Client: The target is a cold shock domain-containing protein from a Deltaproteobacteria bacterium.

Target sequence: MPAGPKSKGKIKKMVRDRGFGFIRGDDGKEVFFHRSGLNAGEYDVLNEGDIVEYIVQEGPRGARAEHVRHATAESATA

Starting antibody Fv: VH: QVQLVQSGAEVKKPGSSVKVSCKASGGNFNNLEISWVRQAPGQGLEWMGGILIRYDAPNYAQKFQGRVTITADESSAYMELSSLRSEDTAVYYCATIPLKREYGAFDYWGQGTLVTVSS VL: DIQMTQSPSTLSASVGDRVTITCRASQNIGTSLAWYQQKPGKAPNLLIYKASNLWTGVPSRFSGSGSGTEFTLTISSLQPDDLATYYCQQSRNIKTFGQGTKVEVK

Here is the predicted structure of the unmutated complex.
Amino acid sequence: MPAGPKSKGKIKKMVRDRGFGFIRGDDGKEVFFHRSGLNAGEYDVLNEGDIVEYIVQEGPRGARAEHVRHATAESATA
Amino acid sequence: QVQLVQSGAEVKKPGSSVKVSCKASGGNFNNLEISWVRQAPGQGLEWMGGILIRYDAPNYAQKFQGRVTITADESSAYMELSSLRSEDTAVYYCATIPLKREYGAFDYWGQGTLVTVSS
Amino acid sequence: DIQMTQSPSTLSASVGDRVTITCRASQNIGTSLAWYQQKPGKAPNLLIYKASNLWTGVPSRFSGSGSGTEFTLTISSLQPDDLATYYCQQSRNIKTFGQGTKVEVK
């Protein structure tokens, strides 16, 4: 399990030629993520519009999402 | 239209660190990805790492993970390489890609900085 | 990291020859590939982006092709100004350069 609080959002854009993308968080903030912060094959199964969960890493010039993956059915509390 | 000017040549002893700067002008610095590429004498190009300035989001080649740190301020990017060895003697280039560019090709390069590591 | 392998390492050719350089990726990179030309003592210059698109100001004798794992740079008629070392570079996951192909005069 990744450490830290999980965030949830929707993939806004993927730049597949460069291996990164952006998430619109449920809090309305846009967060960057990069393929190199994911396991092999994880980036390739993500698509624009997918609902994802992630861990936000804060930096001096902005935030970055780590451990990006599809939101589980458990988080939907069905 | 982006211009990249790097800091001057360095002579370093093994075991020390070097920090090379790359000053960008002629564009919006926050809208750049800046990468560092080195070339040892007579050898090929080797990508070390890069940073998306707006997000303070560095990435590193596996070979350099743990030895290289890439940072930026308002107009310059920096590459610091620690625990230097003679094999680190090389010309170090910075190069850019606009953040919004859909492809990952470097269109502007700095002039290069020679770092010599010798006893 | 994705490994890029160029062949040949060195190529001797005469002015006017058709020159072909190949680049092979260790995994599928789609069209996320660029080609560069480098002359001694100078920074590399971009030639081709996105596998097949000619960069601004690059002569039309240069062309690129390929997708997936296999890519080709072609110079249709070698000129003296084309004597240089050529590198491929993938961008699908971080960046990786090929080891280079030196083109020399026969």

Consultant: Every structure and binding outcome here is a computed prediction, not a measurement.

Client: Numbering each chain sequentially, with H: for heavy, L: for light and no prefix for the target, what's the verdict on Y to H at position H:55 plus Y to L at H:103?

Consultant: Unfavourable, with weaker predicted binding. H:Y55 in CDR-H2 lies against F22 and F32, while H:Y103 in CDR-H3 only grazes D17 and R18. The mutant has no reliable pose. Lost aromatic packing may matter, but neither mutation is isolated.

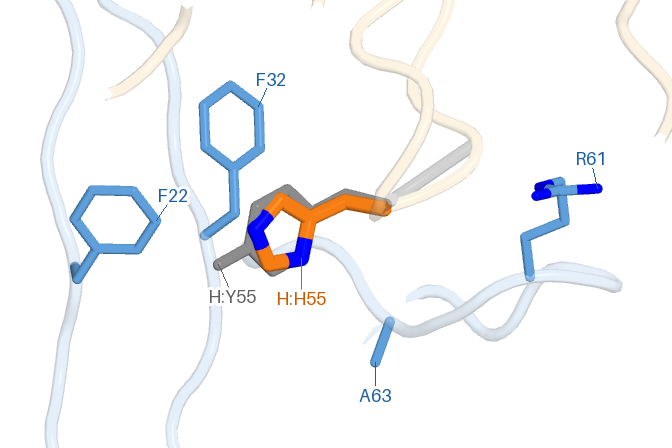
Y to H at H:55, overlaid on the earlier pose near F22, F32, R61 and A63, with the old side chain gray, the new orange and the target blue. Dashes in these pictures mark polar contacts in a single prediction; some don't hold up in repeat predictions, and the text doesn't count them.

Client: Would I to Y at H:53 change how the binder binds?

Consultant: Yes, it is predicted to bind more strongly, and becomes the incumbent. Isoleucine's backbone hydrogen-bonds to R61; tyrosine packs against that arginine, whose flat charged group suits a ring. H:D56 gains a salt bridge to R61, while H:D73 loses its backbone bond there.

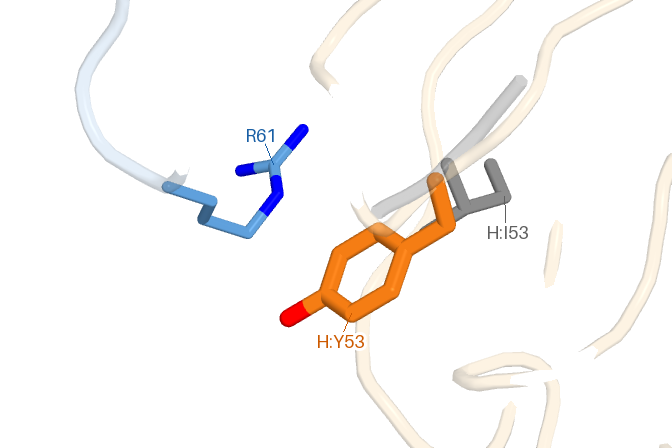
I to Y at H:53, beside R61.

Client: What does S to R at L:32 do?

Consultant: It greatly weakens predicted binding. This CDR-L1 serine nestles against D17. Arginine might seem a natural partner for aspartate, but no credible pose emerges, perhaps because it is too bulky.

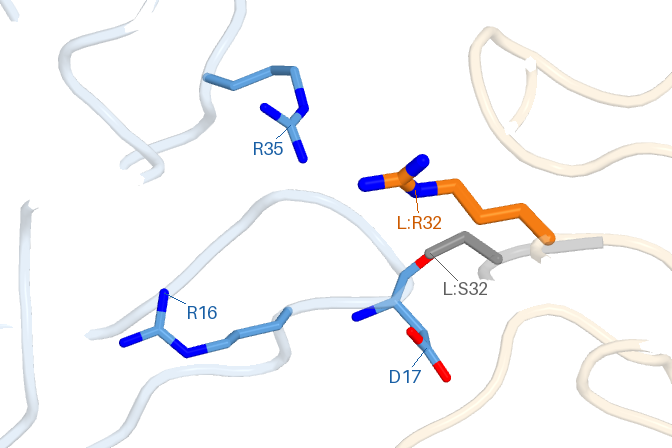
S to R at L:32, with R16, D17 and R35.

Client: With L to F at H:52, does the binder hold on more firmly?

Consultant: Yes, more firmly in the prediction, making this the incumbent. Leucine touches F20 and F32; phenylalanine keeps both and reaches H34. Its broader ring probably covers these aromatic strand residues better.

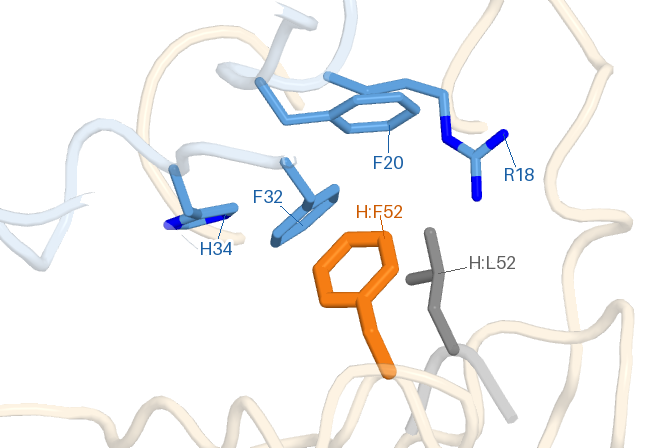
L to F at H:52, with R18, F20, F32 and H34.

Client: What's the verdict on S to N at L:32?

Consultant: Very unfavourable, with much weaker predicted binding. In the incumbent, serine both touches and hydrogen-bonds to D17. Asparagine keeps only the touch, and a new backbone bond from H:A72 to R61 doesn't compensate. Polarity alone seems insufficient here.

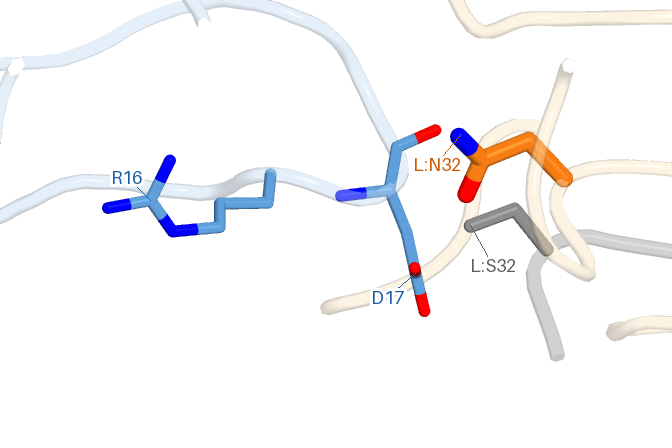
S to N at L:32, beside R16 and D17.

Client: Would F to D at H:52 plus N to S at H:59 make a difference?

Consultant: Yes, modelled binding is far weaker, with no dependable pose. H:F52 covers the aromatic patch and H:N59 leans on H34. A charged aspartate is a poor chemical match for phenylalanines, though either mutation could contribute.

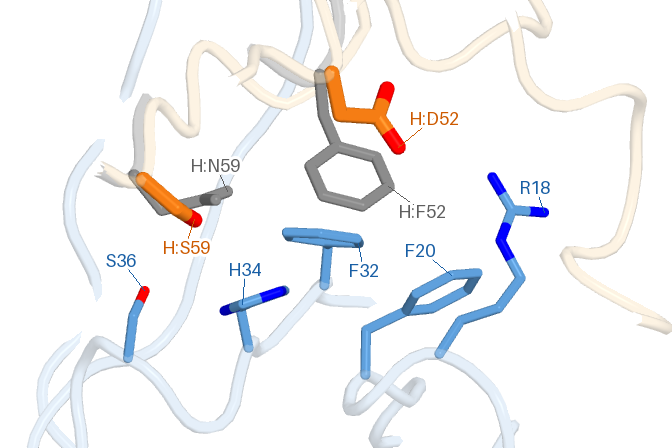
F to D at H:52 and N to S at H:59, overlaid on the earlier pose near F20, F32, H34 and S36.

Client: What do F to L at H:52 and L to E at H:99 do?

Consultant: They weaken predicted binding. H:L52 meets F22 and F32, losing F20 and H34. In CDR-H3, H:E99 retains the backbone bond to R18 but gives up leucine's packing on F20. Both thus let go of F20, and new bonds from H:Y55 to E30 and H:A72 to R61 don't recover the loss.

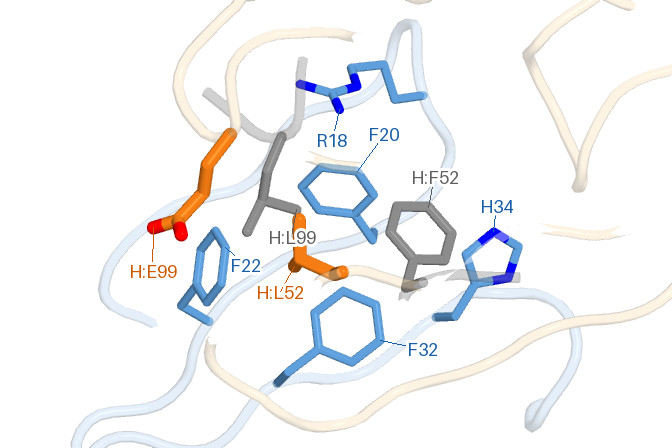
F to L at H:52 and L to E at H:99, with R18, F20, F22, F32 and H34.

Client: Does F to I at H:52 give a firmer hold?

Consultant: No, the predicted hold is looser. Isoleucine keeps F20 and F32 but misses H34, although H:G104 and L:S91 gain hydrogen bonds to D17. As with leucine, being hydrophobic apparently doesn't replace the ring's reach.

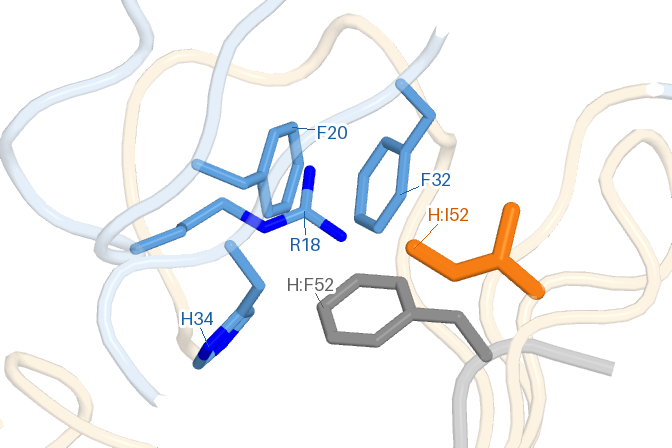
F to I at H:52, with R18, F20, F32 and H34.

Client: What's the verdict on A to I at H:57 with Y to M at H:103?

Consultant: Strongly unfavourable for predicted binding. H:A57 rests on F32, H:Y103 skims D17 and R18, and the mutant finds no convincing pose. Isoleucine may crowd F32, or the tyrosine may support its own loop; this design can't distinguish them.

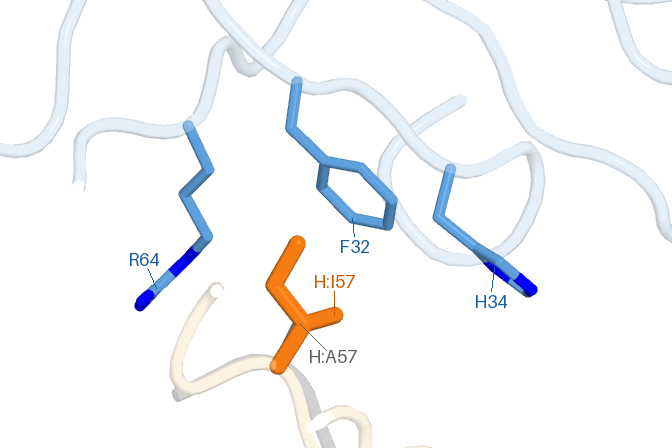
A to I at H:57, overlaid on the earlier pose near F32, H34 and R64.

Client: Would S to L at L:32 bind any differently from the incumbent?

Consultant: Yes, far more weakly by prediction, without a trustworthy pose. Leucine is larger and cannot make serine's side-chain hydrogen bond to D17. The arginine, asparagine and leucine results together suggest this spot needs a small hydroxyl-bearing residue.

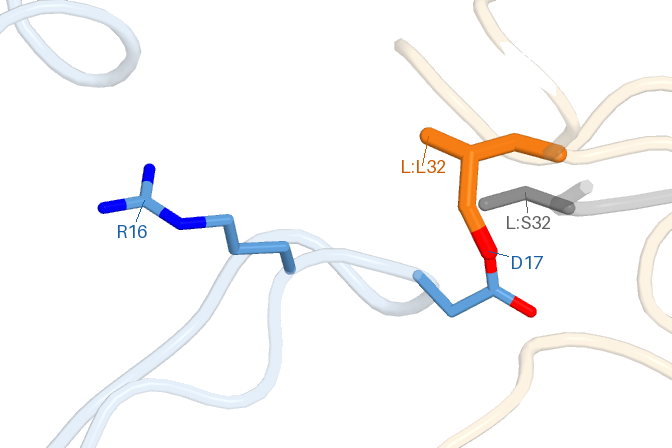
S to L at L:32, beside R16 and D17.

Client: What does F to I at H:52 do alongside R to F at L:92?

Consultant: The pair weakens computed binding. H:I52 again misses H34. In CDR-L3, L:F92 preserves arginine's backbone bond to R35 and adds packing there, while H:Y55 gains contact with E30, and H:Y103 and H:G104 with D17. Since H:I52 is unfavourable alone, the effect of L:F92 remains unclear.

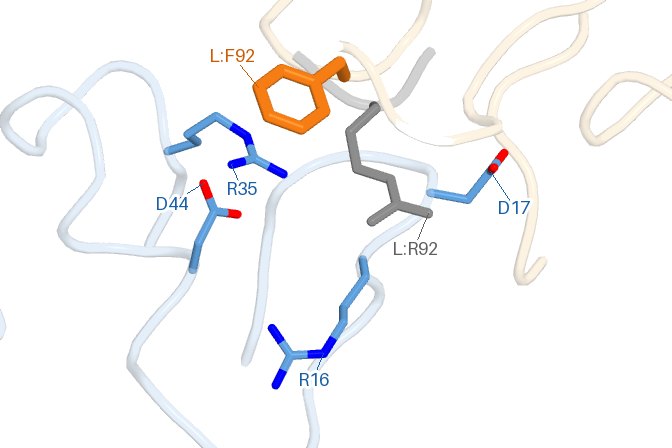
R to F at L:92, with R16, D17, R35 and D44.

Client: With Y to S at H:53 and K to Y at H:100, is the grip firmer?

Consultant: No, it is expected to be less firm. In the incumbent, H:Y53 both packs against R61 and bonds to it through the backbone. Serine keeps only the bond, and H:A72 adds another. Either residue at H:100 merely brushes R18. Losing the ring on R61 is a plausible cause, though not isolated.

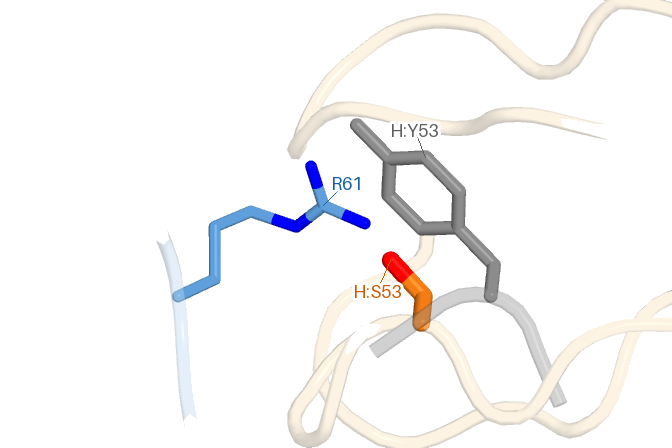
Y to S at H:53, beside R61.

Client: What's the verdict on A to V at H:57 with P to K at H:58?

Consultant: Favourable: predicted binding improves, and this becomes the incumbent. Valine extends alanine's F32 contact to H34. Neither proline nor lysine at H:58 touches the target consistently. H:R54 gains packing on R61, while H:Y55 leaves F22. Valine may fill space better, but removing proline could also reshape the loop, so credit belongs to the pair.

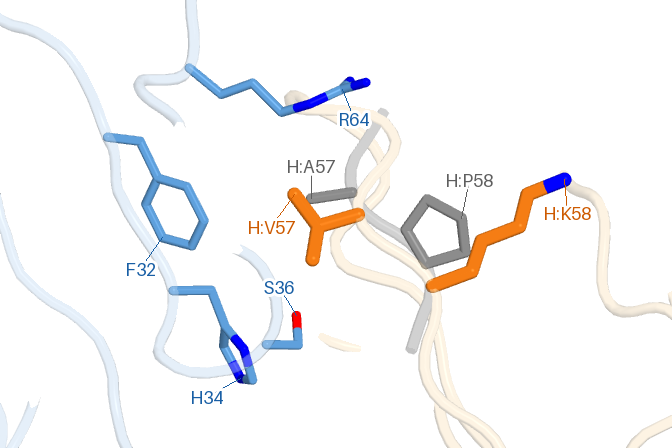
A to V at H:57 and P to K at H:58, with F32, H34, S36 and R64.

Client: Would F to W at H:52 plus S to D at L:32 change binding?

Consultant: Yes, it is predicted to be much weaker, with no settled pose. Tryptophan may be too large for phenylalanine's place on F20, F32 and H34, and aspartate puts a negative charge where serine bonds to D17. Other L:32 replacements fare badly alone, so tryptophan can't be judged separately.

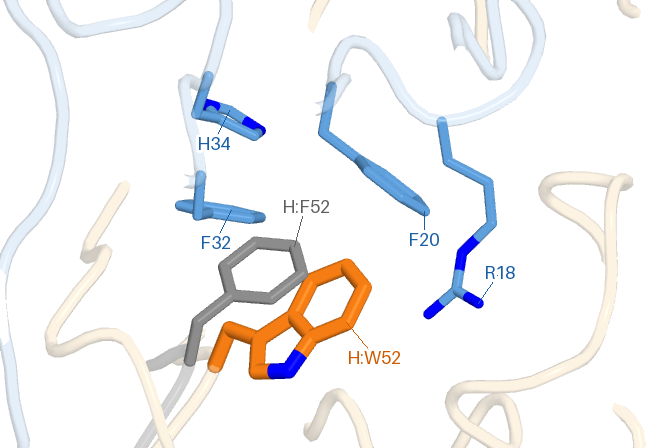
F to W at H:52, with R18, F20, F32 and H34.

Client: What do R to E at H:54 and N to S at H:59 do?

Consultant: They weaken predicted binding. H:E54 still packs on R61 and adds a backbone bond with G62, but forms no salt bridge. H:S59 loses the hydrogen bond that asparagine now makes to S36, possibly because it is too short. Their separate effects are unknown.

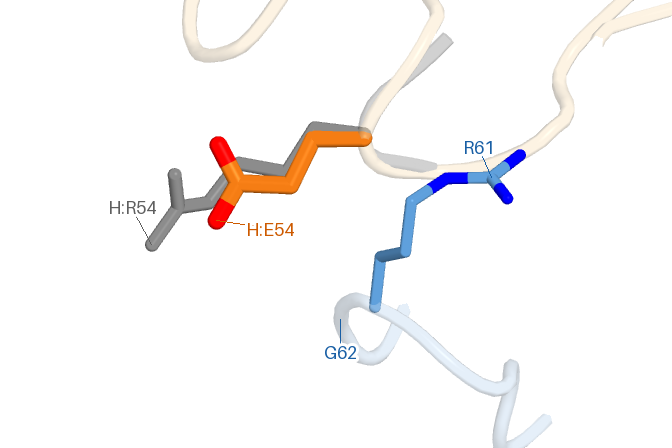
R to E at H:54, beside R61 and G62.

Client: Which design is best overall, and what does this target want?

Consultant: The best carries H:F52, H:Y53, H:V57 and H:K58. It is predicted to bind far better than the start, with a confidently modelled interface.

Final sequence: VH: QVQLVQSGAEVKKPGSSVKVSCKASGGNFNNLEISWVRQAPGQGLEWMGGIFYRYDVKNYAQKFQGRVTITADESSAYMELSSLRSEDTAVYYCATIPLKREYGAFDYWGQGTLVTVSS VL: DIQMTQSPSTLSASVGDRVTITCRASQNIGTSLAWYQQKPGKAPNLLIYKASNLWTGVPSRFSGSGSGTEFTLTISSLQPDDLATYYCQQSRNIKTFGQGTKVEVK

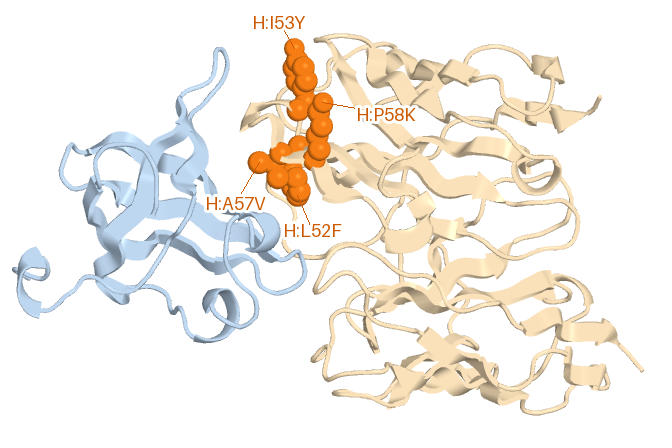
The final complex, with the target pale blue, the binder pale orange and side chains that differ from the start as orange spheres.

Consultant: The predictions favor a CDR-H2 that covers the target's aromatic patch: phenylalanine at H:52 across F20, F32 and H34, and valine at H:57, paired with H:K58, on F32 and H34. They also favor tyrosine at H:53 against R61, and serine at L:32 bonding to D17.

The modelled interface further rests on H:Y55 against F32, H:N59 bonding to S36, H:L99 against F20, and CDR-H3 backbone bonds to R18. Salt bridges join H:E33 to R18 and H:E102 to K13. None of these is tested alone.

The predictions argue against aliphatic residues at H:52, larger residues at L:32 and, more tentatively, acids facing the aromatic patch or replacements for H:Y103. They reward a close fit, and none of the charges introduced near an opposite charge yields a better design.